Binding a HicA family toxin with an antibody Fv

A surface that mixes acidic, basic and nonpolar side chains with exposed backbone poses several chemical problems at once. A binder has to cover the nonpolar parts, complement the charges, and replace the hydrogen bonds to water that it displaces. The site considered here, made of helices and loops on an addiction module toxin of the HicA family from Enterobacterales, was such a surface. Every structure and binding outcome below was computed, and none was measured.

Target sequence: MFLKKLTPLKYDEVIRGLKKMGFEIKPKTGTSHEQWVLKNSKGKWVVTVDKHHAPFSRDLIKSMAKQAGLKDRHFHALCRGDATLEDIGFQIIS

Starting Fv: VH: EVQLVQSGAEVKKPGSSVKVSCKASGYTISIYNIHWVRQAPGQGLEWIGEILTVFGEANYNQKFKDRATLTVDKSTSTAYMELSSLRSEDTAVYYCARRNVKSSVRFLFHIWGQGTLVTVSS VL: DIQMTQSPSSVSASVGDRVTITCKASQGIYNNLAWYQQKPGKSPKLLIYAAGNLQSGVPSRFSDSGSGTDFTLTISSLQPEDFATYFCQQYWSLPVTFGGGTKVEIK

Modelled complex:
């Protein structure tokens, strides 16, 4: 068994991961930075995505994972499609 | 047929440790996480924790965090629960369990092992 | 931790009786509640969850109701195979917790 490397993520991969978690894009005014927001009865999370930095390197992946409330490896695997919400222990609040 | 098959009953002395196995068959173990739940005689159920089978990482009920160790061996399709510093109140049937449907709540325990009785007595 | 209080702890009933089991959460859990059946010497079996989501193969005489803190499992006409212990489980907050059980016995 070995740890999977944090290879760069494409913009579409990050967005797919965020959508799986239930994040929705906030309407923006005048900036390239997208704000993806998840708000429920347990809290609020905001992930900032700058499309111009894609493919996202390790440091940006770690930053977005922290903002999403996930471990780096879990966020990366979810975005890549290598892991499901179940695999990372994430529960969607209905 | 999907099954979770557990190791046999154990009798332990106070202060020792026990390691219960849970072998998954009929599916690839990394598809679903494995939960561990115990039931003292004549009592209700108590969640111990879960092993994230893809990652080999565990989430614990804080009550058991210092004494429980959950692991998985993907090559043998087997999950393990180890409980250390055993006391008489740890006497219980220990179950492994998993959910069945990916799109539903991950804490719905649809599939259970047959249970492993652990008796702690002097 | 969210404490789940079941009542009664046991009930004596006859075939054909209507049996009602209650479960109370120490705080609001919305509809995040499941019911399990356990027969002696067997593993628990999931029956129903989230108020009205009956598991495949579970007879329609089983129903549940409630939200917030107060929940009910009802068996509309008790059958011989229904003599068992029943547990509620909340899955709103970690650790997930179970009620103490209600044993349904033959009268």
């Amino acid at each position: 068994m070995f740890l999977k490397k944090l290879t760069p993520l494409k913009y579409d991969e990050v967005i797919r991961g965020l959508k799986k978690m239930g994040f929705e894009i906030k309407p923006k005014t005048g900036t390239s930075h997208e704000q993806w927001v998840l708000k429920n009865s347990k809290g609020k999370w905001v992930v900032t995505v700058d499309k111009h930095h894609a493919p996202f390197s390790r440091d940006l992946i770690k930053s977005m994972a922290k903002q999403a409330g996930l471990k780096d490896r879990h966020f990366h695997a979810l975005c890549r499609g290598d892991a499901t919400l179940e695999d990372i222990g994430f529960q969607i609040i209905s | 047929e999907v099954q979770l098959v557990q190791s046999g009953a154990e009798v332990k002395k106070p202060g020792s440790s026990v390691k219960v196995s849970c072998k998954a068959s009929g599916y690839t173990i990394s598809i679903y996480n494995i939960h561990w739940v115990r039931q003292a005689p004549g009592q209700g159920l108590e969640w111990i924790g879960e092993i994230l089978t893809v990652f080999g990482e565990a989430n614990y009920n804080q009550k058991f965090k210092d004494r429980a160790t959950l692991t998985v061996d993907k090559s043998t399709s087997t999950a393990y629960m180890e409980l250390s510093s055993l006391r008489s109140e740890d006497t219980a049937v220990y179950y492994c369990a998993r959910r069945n449907v990916k799109s539903s709540v991950r804490f719905l325990f649809h599939i259970w092992g047959q249970g492993t009785l652990v008796t702690v007595s002097s | 931790d969210i404490q789940m209080t079941q009542s009664p702890s046991s009930v004596s009933a006859s075939v054909g009786d209507r049996v009602t089991i209650t479960c109370k959460a120490s705080q609001g859990i919305y509809n995040n509640l499941a019911w399990y059946q356990q027969k002696p010497g067997k593993s628990p079996k999931l029956l129903i969850y989230a108020a009205g989501n009956l598991q495949s193969g579970v007879p329609s005489r089983f129903s549940d109701s409630g939200s917030g803190t107060d929940f009910t499992l009802t068996i509309s006409s008790l059958q011989p195979e229904d003599f068992a212990t029943y547990f509620c489980q909340q899955y709103w907050s970690l650790p997930v917790t179970f009620g103490g059980g209600t044993k349904v016995e033959i009268k």

Residues are numbered sequentially along each chain rather than by an antibody scheme. Those marked heavy or light belong to the binder, and all others to the target.

In the starting model, heavy Leu52, Val54 and Phe55 of CDR-H2 covered a helical patch that included target Ala77, Ala83, Asp87 and Ile88. Heavy Glu57 formed salt bridges with target Lys71 and Arg73, while heavy Asn33 and Arg99 engaged target Glu86. Heavy Arg106 met the loop at target Gly89 and Gln91, and light Trp92 lay against target Ser41, Lys42 and Ile93. Each mutant was made from, and compared with, the best design so far, called the incumbent.

Heavy p.Ile31Lys, in CDR-H1, was a large predicted gain for binding and became the incumbent. The isoleucine had only grazed target Asp87, and the lysine only grazed Glu86, although heavy Arg106 also picked up contact with target Phe90. A positive charge near these acidic residues may have helped, but the direct contacts did not explain so large an effect.

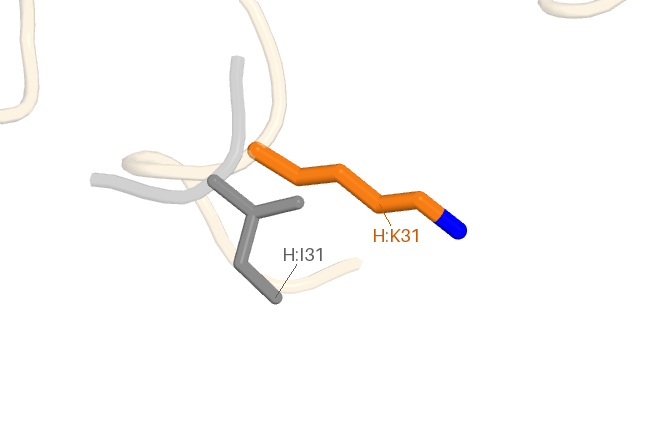
Heavy p.Ile31Lys is shown with the old side chain gray and the new one orange; target residues, blue in the close-ups, are too distant to be drawn here. Dashes in these pictures mark polar contacts in a single prediction; the discussion ignores those that don't recur across predictions.

The way I see it, heavy p.Ser104Thr, in CDR-H3, was a non-event for predicted binding. Both residues used their backbone to hydrogen-bond with target Gln91, an interaction that an added methyl group need not disturb. The incumbent stayed.

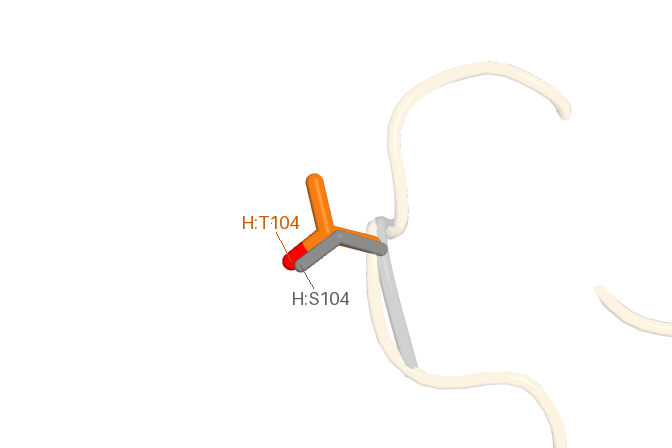
Heavy p.Ser104Thr is shown, with no target residue near enough to draw.

The outcome of heavy p.Arg106Phe, in CDR-H3, for modelled engagement of the target was a large loss. Arginine had lain along target Gly89, Phe90 and Gln91, hydrogen-bonding to the Gly89 backbone and, through its own backbone, to Gln91. Phenylalanine touched target Leu85, Glu86, Phe90 and Gln91 but made neither bond. Backbone hydrogen bonds from heavy Asn33 to target Glu86 and from heavy Ser104 to target Gln91 also disappeared. Aromatic contact apparently could not replace this polar network, and the mutant was dropped.

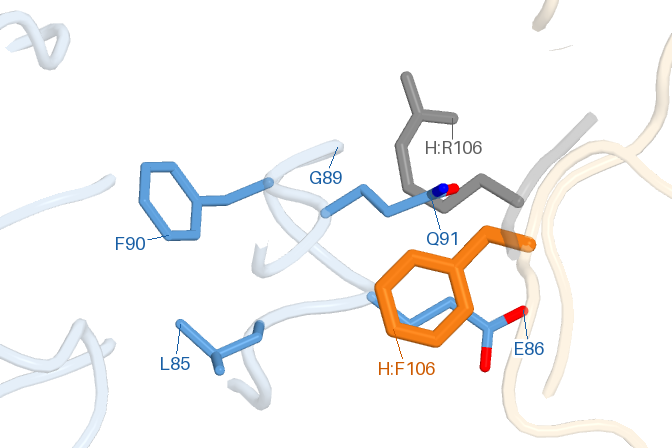
Heavy p.Arg106Phe is shown with target Leu85, Glu86, Gly89, Phe90 and Gln91.

It would seem that heavy p.Val54Lys, in CDR-H2, left predicted affinity higher. Valine had rested against target Asp87. The longer lysine kept that contact, reached Ala83 and hydrogen-bonded to the backbone of Asp82, while heavy Asn33 settled against target Glu86. Greater reach across this patch was a plausible reason, and the mutant became the incumbent.

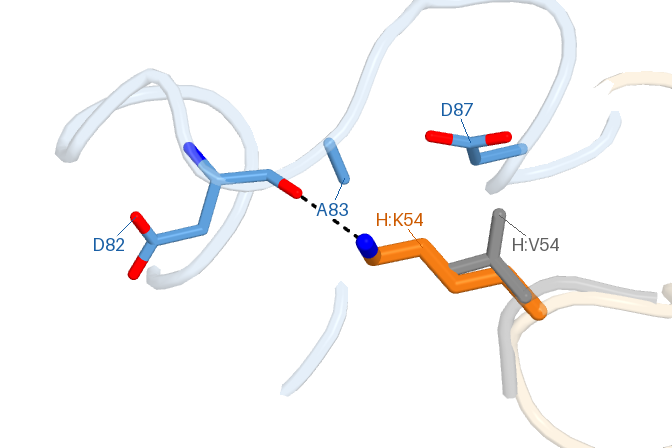
Heavy p.Val54Lys is shown with target Asp82, Ala83 and Asp87.

Heavy p.Val101Ala, in CDR-H3, was predicted to be binding-neutral. Neither residue made lasting contact with the target, so trimming the side chain removed nothing from the interface. The incumbent was retained.

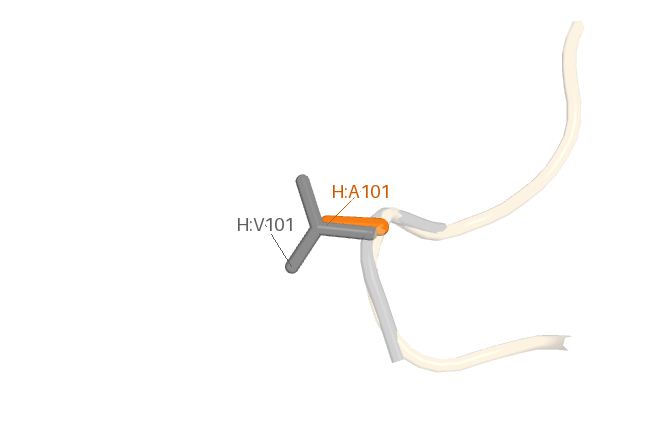
Heavy p.Val101Ala is shown, with no target residue within drawing distance.

As I read the predictions, heavy p.Lys54Phe + p.Asn100Leu + p.Val101Ala + p.Ser104Thr was a gain for binding, and all four mutations passed into the incumbent. Heavy Phe54 gave up the hydrogen bond to target Asp82 but still covered Ala83 and Asp87. Heavy positions 100 and 101 had no persistent target contact before or after, heavy Thr104 preserved the backbone bond to target Gln91, and heavy Arg106 gained packing against that glutamine. The ring may have suited the helical surface, but no single mutation could be credited, even though two had been neutral alone.

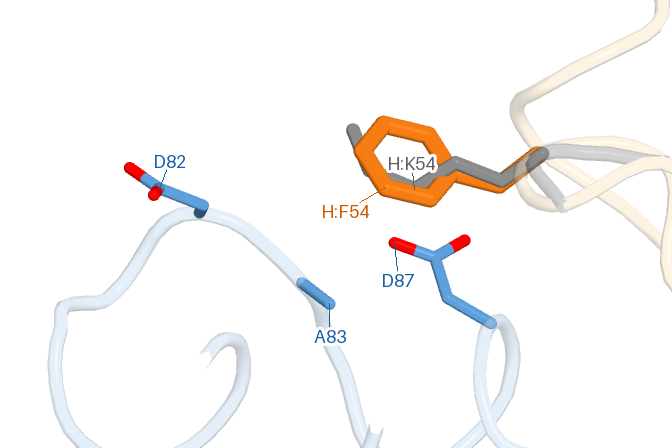
Heavy p.Lys54Phe is shown with target Asp82, Ala83 and Asp87.

For heavy p.Lys31Tyr + p.Glu57Asp + p.Arg99Lys + p.Arg106Tyr, the computed outcome was a large loss of engagement, so the incumbent stood. Heavy Asp57 and Lys99 conserved their predecessors' charges and salt bridges. Heavy Tyr31 lost the lysine's glancing contact with target Glu86 and Asp87. Heavy Tyr106 leaned on target Glu86 in place of the loop from Gly89 to Gln91, and heavy Asn33 lost part of its hold on that glutamate. Losing heavy Arg106 was a likely cause, although the other mutations could have contributed.

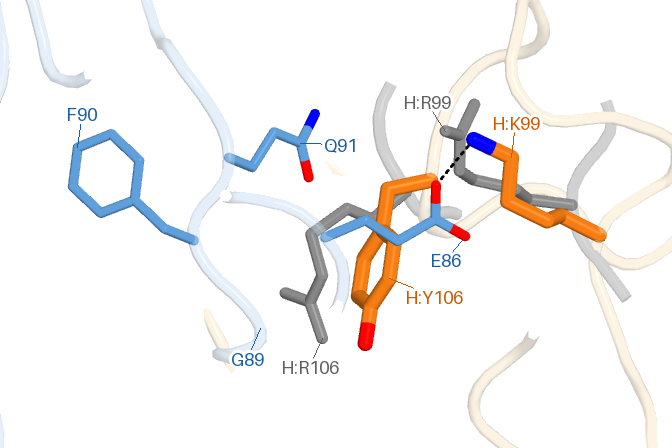
Heavy p.Arg106Tyr + p.Arg99Lys is shown with target Glu86, Gly89, Phe90 and Gln91.

It would seem that heavy p.Asn33Tyr + p.Phe55His + p.Thr104Ser + p.Arg106Lys left expected affinity far lower, and it was discarded. The mutant could not be placed reliably on the target, so its contacts were unknown. In the incumbent, heavy Asn33 had held target Glu86, heavy Phe55 had spanned the helical patch, and heavy Arg106 had secured the loop. Altering them together may have undermined several parts of the interface.

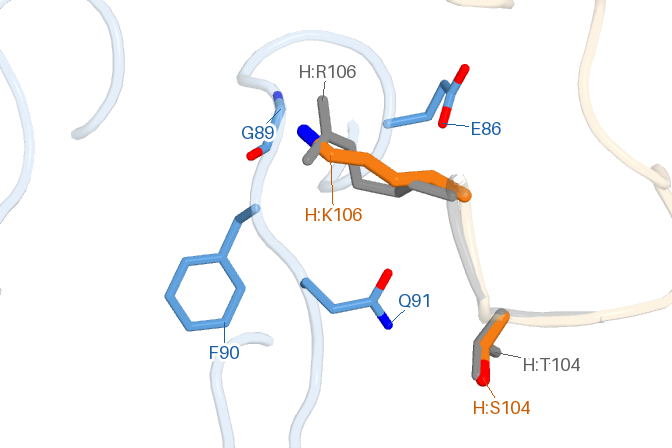
Heavy p.Arg106Lys + p.Thr104Ser is shown with target Glu86, Gly89, Phe90 and Gln91, the mutant being superimposed on the earlier design's pose.

Heavy p.Leu52Val + heavy p.Phe54Trp + heavy p.Arg99Lys + light p.Ser93Asn was a large predicted loss for binding and was not kept. Again no trustworthy arrangement emerged. Shortening heavy Leu52 might have weakened its contact with target Ile88, and tryptophan might have been too bulky beside target Ala83 and Asp87. These possibilities could not be separated from changes to the partner of target Glu86 or to light Ser93, which had merely brushed target Lys42.

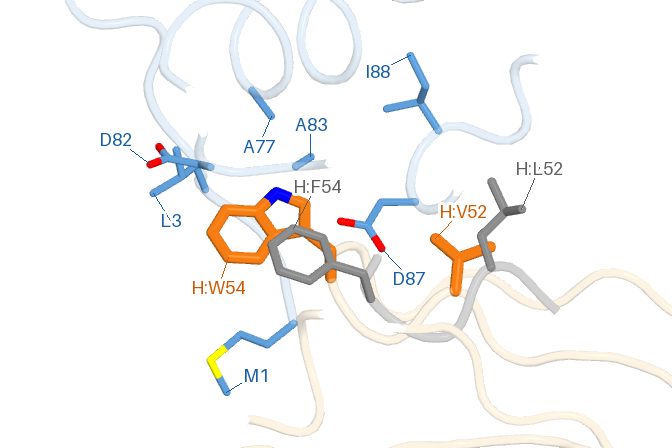
Heavy p.Phe54Trp + p.Leu52Val is shown with target residues including Ala77, Asp82, Ala83, Asp87 and Ile88.

To my eye, heavy p.Arg106Ser was a large loss for modelled binding. Serine hydrogen-bonded to target Glu86 but made none of arginine's contacts from Gly89 to Gln91, presumably for lack of length. Heavy Leu52 also parted from target Ile88, and heavy Thr104 lost its bond to target Gln91. The incumbent kept its arginine.

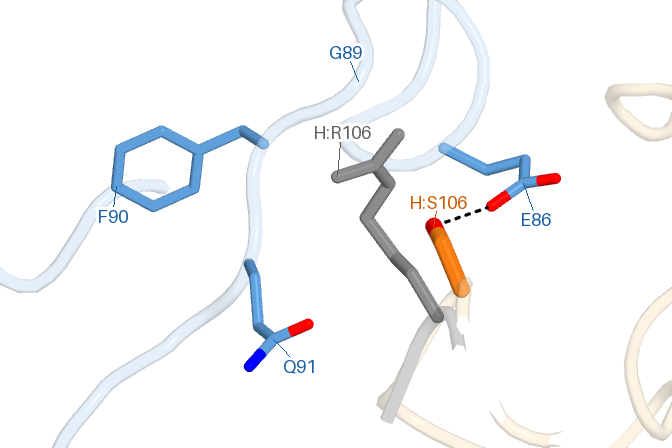
Heavy p.Arg106Ser is shown with target Glu86, Gly89, Phe90 and Gln91.

The outcome of heavy p.Arg106Val for predicted engagement was a large loss, leaving the incumbent in place. Valine touched target Glu86 and Gln91 and retained the backbone bond to Gln91, but no longer reached Gly89 or Phe90. Heavy Asn33 also lost its packing against target Glu86. Keeping the backbone interaction was evidently insufficient. Phenylalanine, serine and valine had all forfeited the hydrogen bond to target Gly89, suggesting a need for a long side chain tipped with hydrogen-bond donors.

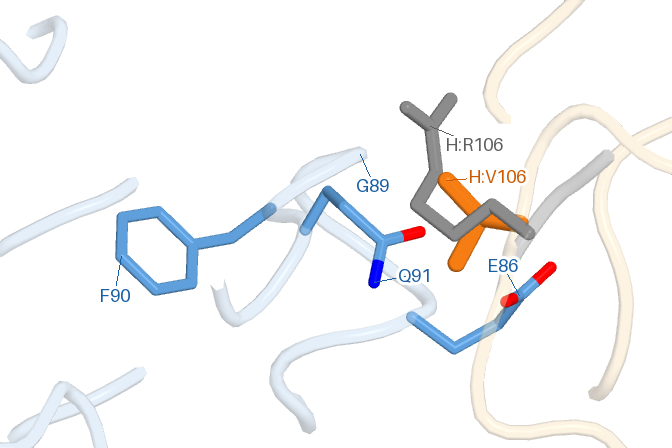
Heavy p.Arg106Val is shown with target Glu86, Gly89, Phe90 and Gln91.

Heavy p.Asn33Arg, in CDR-H1, appeared to leave computed affinity far lower and was set aside. The compact asparagine had nestled against target Glu86 and hydrogen-bonded to its backbone, whereas the mutant gave no dependable binding geometry. Although arginine can pair with glutamate, its size may have been incompatible with so close an approach.

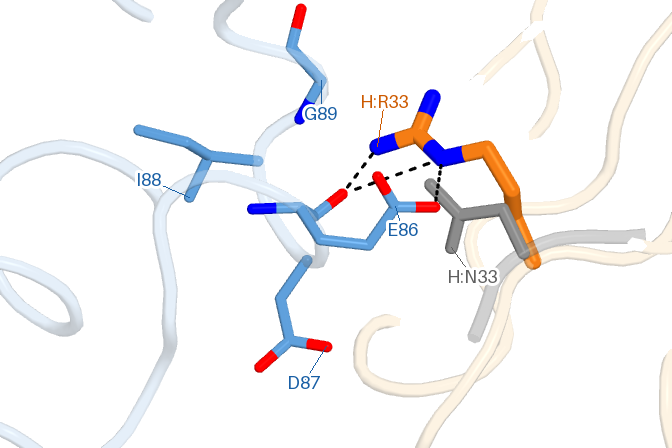
Heavy p.Asn33Arg is shown with target Glu86, Asp87, Ile88 and Gly89.

Heavy p.Phe54Asn was a predicted loss for binding, and the incumbent remained. Asparagine hydrogen-bonded to target Asp87 and, along with heavy Phe55, touched target Phe2, but it left Ala83 uncovered. Since lysine had reached that alanine and outperformed valine, which had not, covering it may have mattered more than adding a polar bond to Asp87.

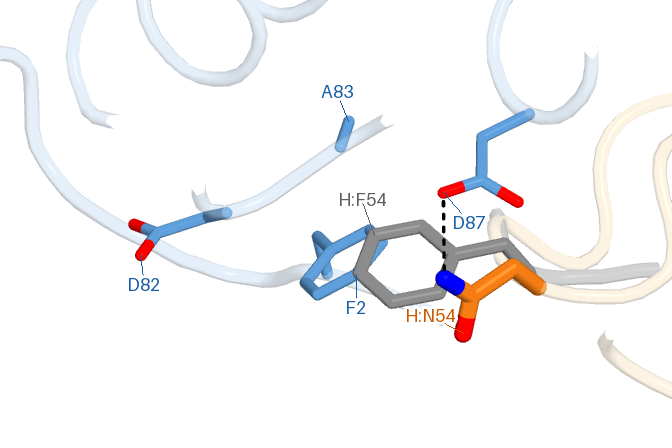
Heavy p.Phe54Asn is shown with target Phe2, Asp82, Ala83 and Asp87.

The way I see it, light p.Trp92Tyr, in CDR-L3, made little difference to predicted binding. Tyrosine stayed against target Ser41 and Lys42, kept the backbone bond to Lys42, and traded contact with Ile93 for a hydrogen bond to Ser41. Light Ser93 gained a hydrogen bond to target Lys42, while heavy Arg106 lost packing against target Gln91. These changes seemingly balanced, and the incumbent was unchanged.

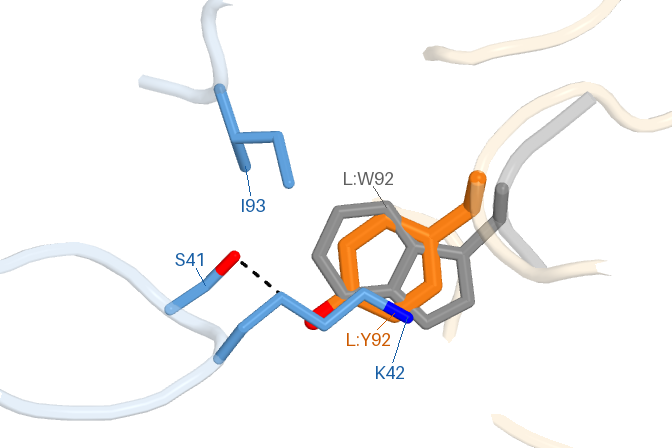
Light p.Trp92Tyr is shown with target Ser41, Lys42 and Ile93.

The outcome of heavy p.Val105Ile, in CDR-H3, for modelled engagement was essentially no change. Both residues only skimmed target Gln91, so the extra carbon probably had little surface to bury. It was not carried forward.

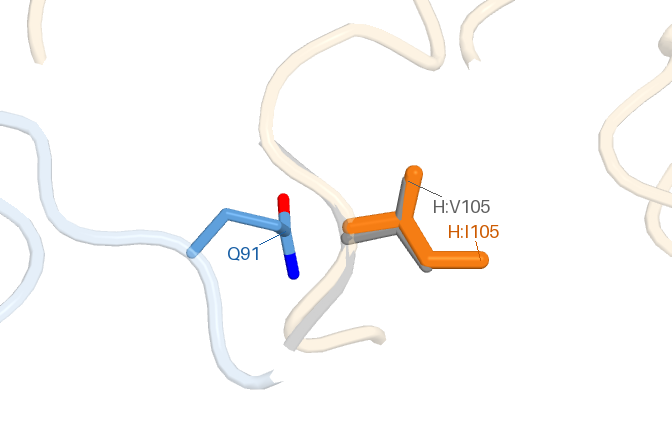
Heavy p.Val105Ile is shown with target Gln91.

It would seem that heavy p.Phe54Leu + heavy p.Thr104Ile + heavy p.Arg106Gly + light p.Trp92Asn left predicted affinity far below the incumbent's. Heavy Leu54 still covered target Ala83 and Asp87, but heavy Gly106 had no stable contact and heavy Ile104 lost the bond to target Gln91. Light Asn92 let go of target Ser41 and Lys42, and heavy Asn33 loosened its hold on target Glu86. New contacts with target Phe2 and a backbone bond from light Tyr91 to target Gln91 did not compensate. Removing the arginine was again a reasonable suspect, though its effect was not isolated.

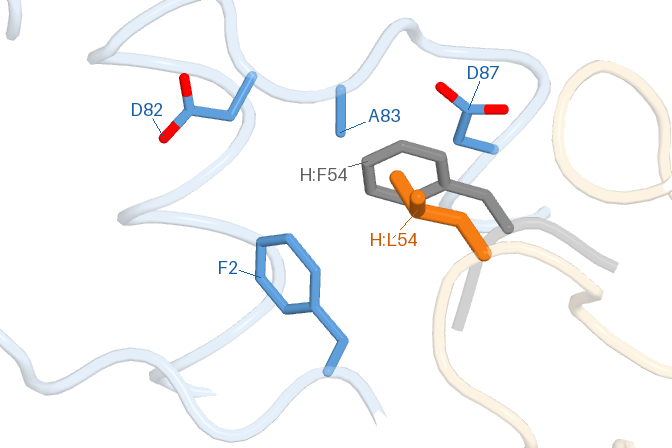
Heavy p.Phe54Leu is shown with target Phe2, Asp82, Ala83 and Asp87.

The best design overall differed from the start by heavy p.Ile31Lys + p.Val54Phe + p.Asn100Leu + p.Val101Ala + p.Ser104Thr. Its predicted binding was far better than the starting design's, and its interface was modelled with confidence.

Final Fv: VH: EVQLVQSGAEVKKPGSSVKVSCKASGYTISKYNIHWVRQAPGQGLEWIGEILTFFGEANYNQKFKDRATLTVDKSTSTAYMELSSLRSEDTAVYYCARRLAKSTVRFLFHIWGQGTLVTVSS VL: DIQMTQSPSSVSASVGDRVTITCKASQGIYNNLAWYQQKPGKSPKLLIYAAGNLQSGVPSRFSDSGSGTDFTLTISSLQPEDFATYFCQQYWSLPVTFGGGTKVEIK

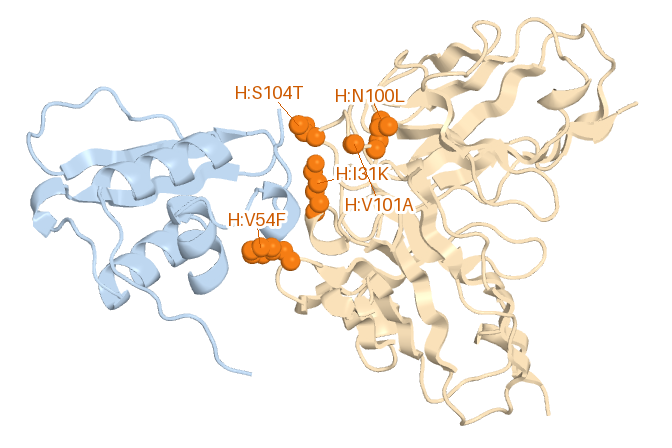
The whole final complex is shown with the target pale blue, the binder pale orange and the side chains that differ from the start as orange spheres.

The predictions favored a binder that held the target's backbone, with arginine at heavy 106 bonding to target Gly89 and a compact asparagine at heavy 33 beside target Glu86. They preferred lysine to isoleucine at heavy 31, near the acidic patch, and at heavy 54 a side chain able to cover target Ala83, such as phenylalanine or lysine. Nonpolar heavy Leu52 and Phe55 and the salt bridges of heavy Glu57 and Arg99 carried much of the remaining interface, though none was varied alone. Either tryptophan or tyrosine served at light 92, and conservative changes at heavy 101, 104 and 105 were tolerated. The predictions argued against replacing heavy Arg106, putting a bulky residue at heavy 33, or exchanging the ring at heavy 54 for a short polar side chain.